The site on this alphaproteobacterial integrase/recombinase posed a mixed chemical problem. Leucine, isoleucine and phenylalanine side chains lay among charged arginines, so a binder had to cover nonpolar surface while accommodating groups that are costly to strip of water. The starting design was a helical minibinder of 90 residues. All structures and outcomes described here were model-based predictions, untested by experiment.

Target: MLSKLLADHAALRQALGFKFRTPGILLRNFVAYAQERGDRHITQARVQEWALLAPSPEQRRSRLLAVRRFAIALHAEDPLNDVPPADLSGGRDIGGALRLL

Starting binder: MSKKELKKEFKKLTRGLIKDVERDVSKIESDEALEKIIREYARKFAEKAEELKEMSPSGLPSLFEDLKEEFQEEFIVAIIKVKKKKKKKK

Predicted structure:
Amino acid sequence: MLSKLLADHAALRQALGFKFRTPGILLRNFVAYAQERGDRHITQARVQEWALLAPSPEQRRSRLLAVRRFAIALHAEDPLNDVPPADLSGGRDIGGALRLL
Amino acid sequence: MSKKELKKEFKKLTRGLIKDVERDVSKIESDEALEKIIREYARKFAEKAEELKEMSPSGLPSLFEDLKEEFQEEFIVAIIKVKKKKKKKK
Repeated sequence: MLSKLLADHAALRQALGFKFRTPGILLRNFVAYAQERGDRHITQARVQEWALLAPSPEQRRSRLLAVRRFAIALHAEDPLNDVPPADLSGGRDIGGALRLL
Repeated sequence: MSKKELKKEFKKLTRGLIKDVERDVSKIESDEALEKIIREYARKFAEKAEELKEMSPSGLPSLFEDLKEEFQEEFIVAIIKVKKKKKKKK
């Protein structure tokens, strides 16, 4: 389950003395969102979908970066996890919000 | 001194520590000794990063913190890969 993997990742960072750069709240929110929809792995589509729920470009970027760092760690363990790009360019024309850029 | 020089020093530090981790862990059989070594290298990274922070010119503190976190992620990924490779050996 993604929620267990997030807990394990946070525990590893804390055991190494590393701070969690992204607030754990964002990642717990993403994991709940993805698990509610049956996901067992991180997918680029789900990350983009979730990031677009944020109302501003800055908040969307923060969401993407937070998940990207977590995804890199999960991908190292299991390549079935996607690693989304640092911005929305990988999912071009995801929604009407991008038409005004 | 410059942003590129600071990035280069962080990459050199991280690459050196990952190489040392991979070398030392290949010969460890017990999970307890493995965890001890990994924590020791994480401590060494923190010490070396602090030395780089002290050597950084004024005006780059936010860049330093961003680079520190980026290389912390690389170190974590390397540890995950080392642990996965060790389990496959069994």

Each candidate was built from, and compared with, the best design so far, called the template. Mutations always refer to the binder.

## Candidate 1: positions 62, 69 and 72

Together, p.Ser62Arg, p.Glu69Gln and p.Gln72Glu were expected to enhance affinity, and all entered the template. Binder Glu72 kept the glutamine's contact with target Phe18 and added a salt bridge to target Arg13, a plausible source of the gain. Binder Arg62 and Gln69 only grazed target Glu58 and Arg69, respectively, while binder Ile76 gained contact with target His9.

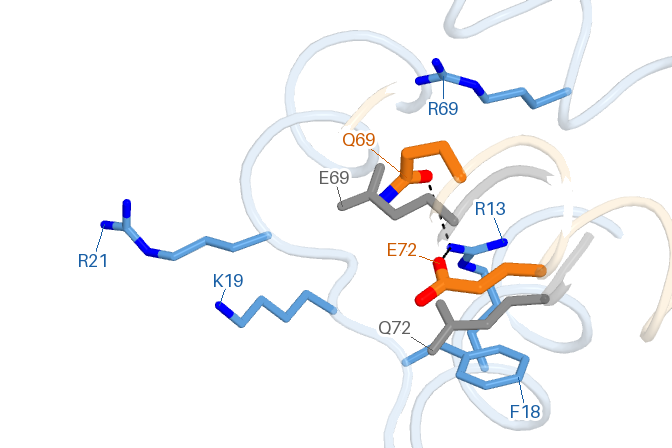
Mutations p.Gln72Glu and p.Glu69Gln, with old side chains in gray, new ones in orange and target residues, including Arg13, Phe18 and Arg69, in blue. In every panel, a dashed line is a polar contact in that particular model; the text goes by what most predictions agree on, which may be fewer bonds.

## Candidate 2: positions 66 and 76

With p.Asp66Ser and p.Ile76Glu, computed binding went down. Binder Ile76 had nestled against target His9, Leu12, Arg13 and Phe18, whereas Asp66 had only skimmed target Arg69. The model could not place the candidate reliably, perhaps because a carboxylate was costly to bury in the isoleucine's place.

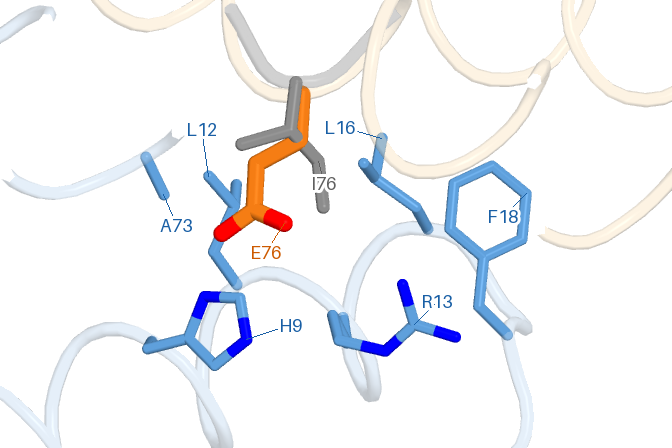
Mutation p.Ile76Glu beside target His9, Leu12, Arg13 and Phe18.

## Candidate 3: position 42

The single mutation p.Ala42Met made the design less likely to bind, by the model. The alanine, on the binder's second helix, had rested against target Leu16 and Phe18. No dependable binding arrangement emerged with methionine, which suggested too little room for a long side chain.

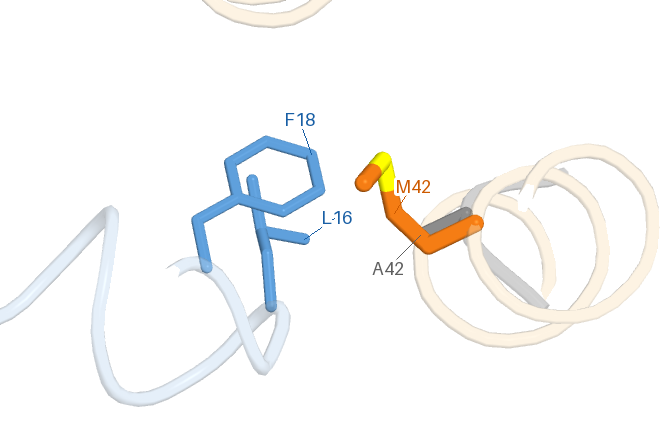
Mutation p.Ala42Met, laid onto the template's pose, near target Leu16 and Phe18.

## Candidate 4: positions 42, 73 and 75

Combining p.Ala42Leu, p.Glu73Lys and p.Phe75Ile was predicted to destabilize the complex severely. Binder Ala42 and Phe75 had both met target Leu16 and Phe18, and binder Glu73 had formed a salt bridge with target Arg13. The candidate's placement was uncertain, and crowding, charge repulsion or loss of the aromatic ring could each have contributed.

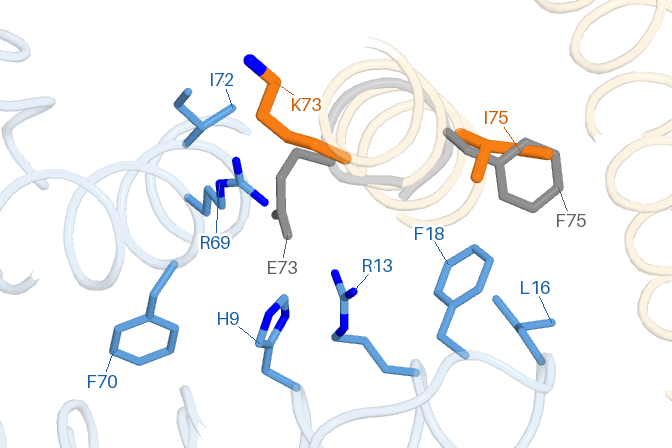
Mutations p.Glu73Lys and p.Phe75Ile with target Arg13, Leu16, Phe18 and Arg69.

## Candidate 5: positions 62, 69, 77 and 84

Computed binding fell sharply with p.Arg62Ala, p.Gln69Ile, p.Val77Phe and p.Lys84Leu, and no credible complex was found. Binder Arg62 and Gln69 had made only marginal contacts, but Val77 had lain against target Ile72, where phenylalanine may have been too bulky. Leucine also could not reproduce the side-chain hydrogen bonding of Lys84 to the target backbone at Ala76 and Glu77.

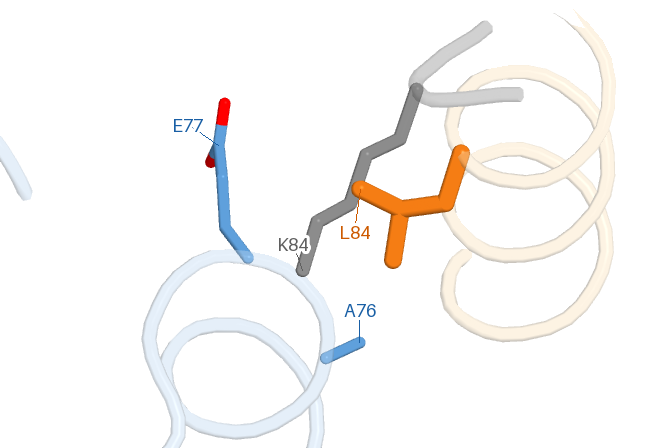
Mutation p.Lys84Leu, laid onto the template's pose, beside target Ala76 and Glu77.

## Candidate 6: positions 39 and 76

The pair p.Arg39Trp and p.Ile76Phe was expected to reduce affinity greatly. Binder Arg39 had only brushed target Ala15, while Ile76 had fitted among target His9, Leu12, Arg13 and Phe18. The model settled on no clear arrangement, possibly because a rigid ring suited that space poorly, although the tryptophan could also have interfered.

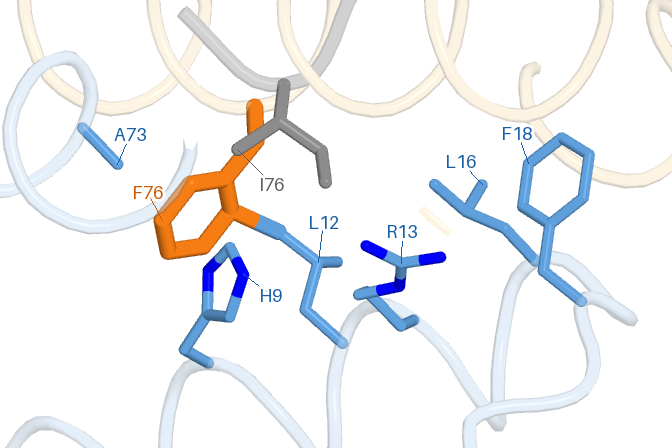
Mutation p.Ile76Phe among target His9, Leu12, Arg13 and Phe18.

## Candidate 7: positions 76 and 84

Introducing p.Ile76Leu and p.Lys84Arg was expected to hurt. These mutations preserved hydrophobicity and charge, respectively, yet the binder could no longer be positioned with confidence. Leucine's different branching may have spoiled the fit near target Arg13 and Phe18, or arginine may have disturbed the lysine's hydrogen bonding to the target backbone.

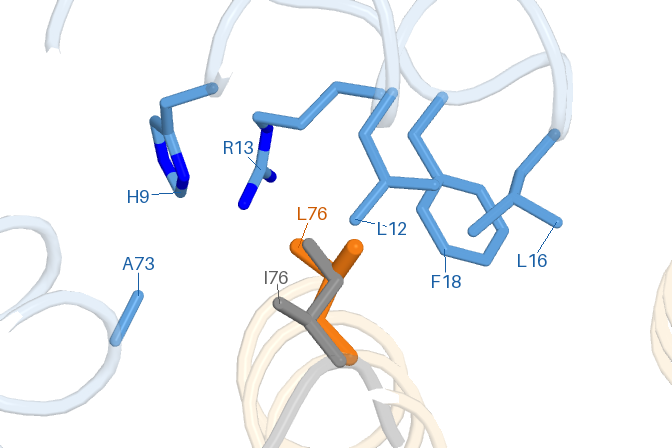
Mutation p.Ile76Leu facing target His9, Leu12, Arg13 and Phe18.

## Candidate 8: positions 7 and 73

Mutations p.Lys7Arg and p.Glu73Thr were predicted to stabilize the complex and were carried forward. Binder position 7 had no lasting target contact with either residue. Binder Thr73 gave up the glutamate's salt bridge to target Arg13 but stayed against target Arg69 and reached target Ile72. Elsewhere, binder Asp66 paired with target Arg61 and binder Ile79 met target Leu16, so a better overall fit may have outweighed the lost bridge.

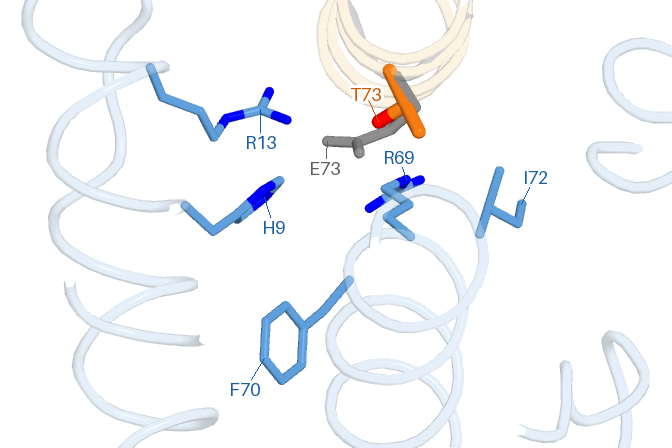
Mutation p.Glu73Thr near target Arg13, Arg69 and Ile72.

## Candidate 9: positions 39 and 70

Computed binding went up with p.Arg39Leu and p.Glu70Asp, which both joined the template. Binder Leu39 grazed target Ala15, as the arginine had. Binder Asp70 turned a marginal contact with target Arg69 into a salt bridge, suggesting that the shorter side chain placed the same charge more favorably.

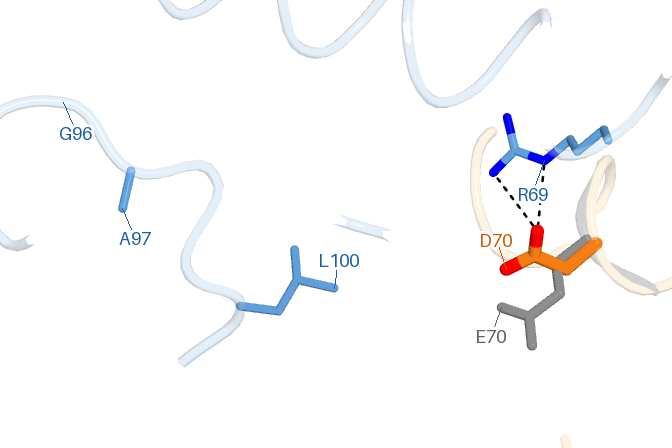
Mutation p.Glu70Asp with target Arg69, Ala97 and Leu100.

## Candidate 10: positions 72 and 84

A design bearing p.Glu72Phe and p.Lys84Arg was much less likely to bind, by the model. Phenylalanine could not maintain the salt bridge from binder Glu72 to target Arg13, and arginine replaced a lysine hydrogen-bonded to the backbone of target Ala76. With no trustworthy complex to inspect, the missing charge pair was a reasonable but unproven explanation.

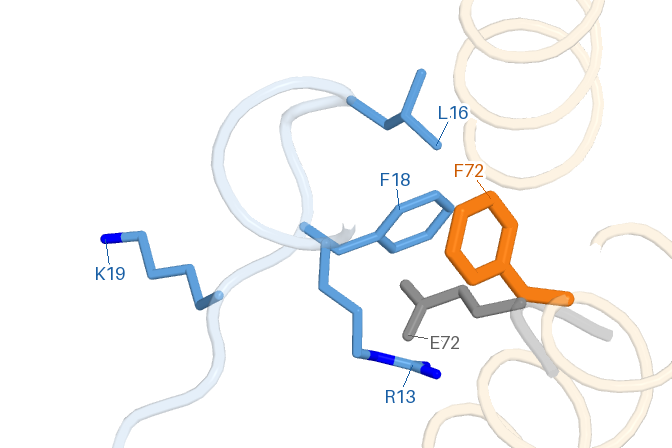
Mutation p.Glu72Phe beside target Arg13 and Phe18.

## Candidate 11: positions 42 and 69

Together, p.Ala42Trp and p.Gln69Asp were expected to hurt considerably. Binder Asp69 exchanged the glutamine's hydrogen bond to target Arg69 for a salt bridge. Binder Trp42 leaned on target Phe18, which the alanine had only skimmed, and binder Ile38 reached target Leu16. However, binder Thr73 lost a hydrogen bond it had been making to target Arg13. The bulky indole may have strained the fit, but the contacts did not explain so large a decline.

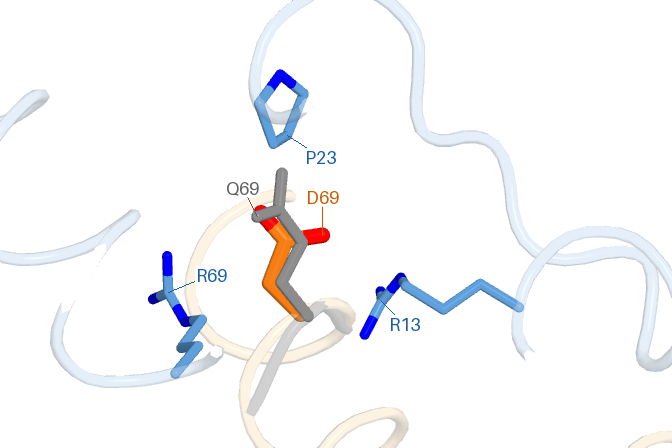
Mutation p.Gln69Asp with target Arg13, Pro23 and Arg69.

## Candidate 12: position 28

On its own, p.Ile28Val was expected to enhance affinity, and it was kept. This binder loop position made no persistent target contact before or after, so the contacts offered no explanation.

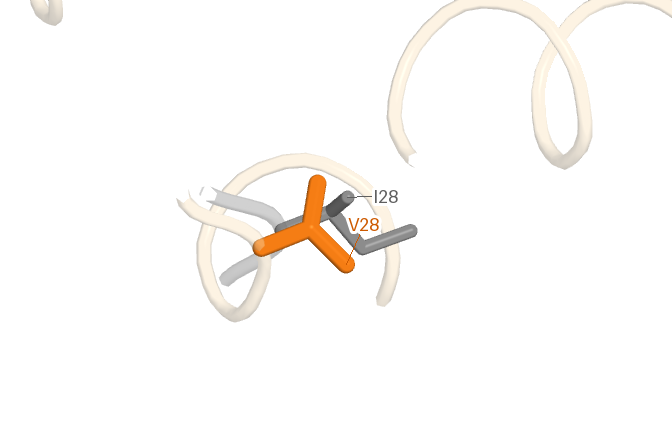
Mutation p.Ile28Val, with no target residue close enough to be drawn.

## Candidate 13: positions 75, 76 and 81

The combination of p.Phe75Met, p.Ile76Met and p.Lys81Val was predicted to destabilize the complex markedly. Binder Met75 kept the phenylalanine's contact with target Phe18 but lost target Leu16. Binder Met76 retained the isoleucine's partners and added target His9, while position 81 stayed clear of the target. The binder shifted, and its Ala42 also parted from target Leu16. Flexible methionines may have held this patch less precisely than the residues they replaced.

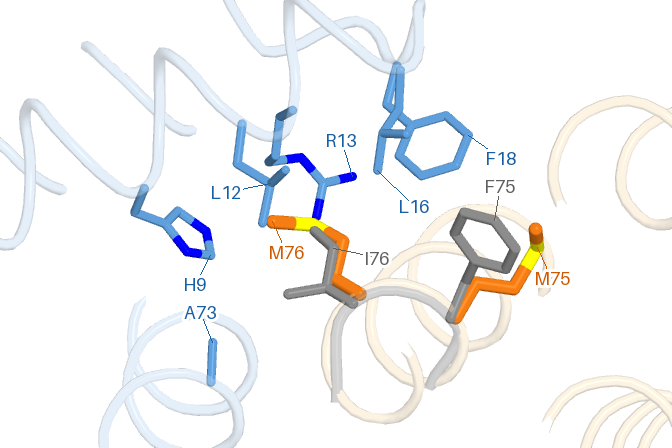
Mutations p.Ile76Met and p.Phe75Met near target His9, Arg13, Leu16 and Phe18.

## Candidate 14: positions 46 and 79

Mutations p.Ala46Ile and p.Ile79Val were expected to help and passed into the template. Binder Ile46 reached target Gly17 and Phe18, where alanine had made no stable contact, and binder Phe45 also engaged target Phe18. Binder position 79 traded a light touch on target Leu16 for one on Leu12, which binder Ile76 ceased to contact. Fuller burial of the target's loop probably accounted for the gain.

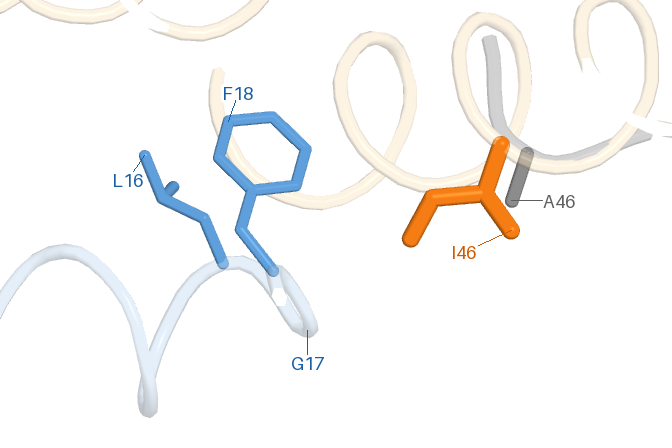
Mutation p.Ala46Ile against target Leu16, Gly17 and Phe18.

## Candidate 15: positions 25, 32, 42 and 74

With p.Val25Ala, p.Glu32Ala, p.Ala42Ser and p.Glu74Leu, computed binding rose, and all were retained. Binder positions 25 and 32 remained away from the interface. Binder Ser42 preserved the alanine's contacts with target Leu16 and Phe18 and added a hydrogen bond to the Leu16 backbone. Binder Leu74 met target Leu98, which the glutamate had not engaged. Either new interaction could have contributed.

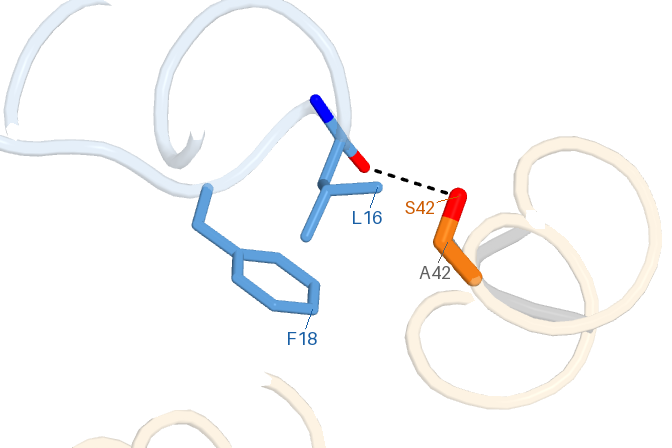
Mutation p.Ala42Ser beside target Leu16 and Phe18.

## Candidate 16: positions 70, 76 and 84

Adding p.Asp70Gln, p.Ile76Trp and p.Lys84Arg was expected to reduce affinity steeply, and left the binder's placement unresolved. Glutamine removed the charge that had paired with target Arg69, and tryptophan may have overfilled the space beside target His9, Arg13 and Phe18. Binder Lys84 had by then only brushed target Ala76 and Glu77.

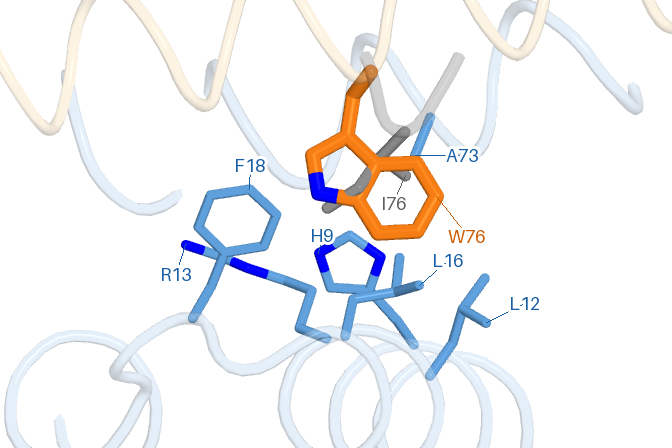
Mutation p.Ile76Trp among target His9, Arg13 and Phe18.

## What the predictions favored

Candidate 15 was the best design overall, with a confidently modelled interface and far better computed binding than the starting design.

Final binder: MSKKELRKEFKKLTRGLIKDVERDASKVESDAALEKIILEYSRKFIEKAEELKEMSPSGLPRLFEDLKQDFETLFIVAVIKVKKKKKKKK

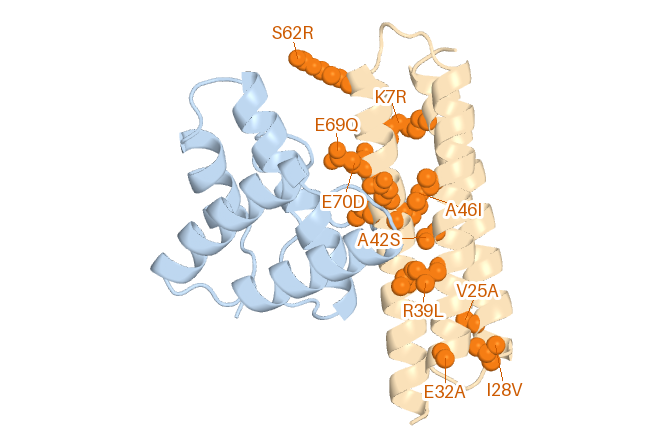
The whole final complex, with the target in pale blue, the binder in pale orange and side chains that differ from the start as orange spheres.

The predictions favored close nonpolar cover of the target's Leu16–Phe18 segment by binder Phe45, Ile46, Phe75 and Ile76, with a small residue at position 42, where serine could also hydrogen-bond to the target backbone. Binder Thr73, Val77 and Ile80 lined the target helix from Arg69 to Glu77, and binder Leu74 reached target Leu98. Alongside these, the model favored carboxylates that met the target's arginines: binder Asp66 with Arg61, Asp70 with Arg69 and Glu72 with Arg13. Neutral binder Gln69 supplied a further hydrogen bond to target Arg69.

The predictions argued against bulk at binder position 42, replacing Phe75 or Ile76, and removing the acids at 66, 70 and 72. Candidates that replaced Lys84 also fared worse. Of these cautions, only the first rested on an isolated mutation, since the others came from combined changes.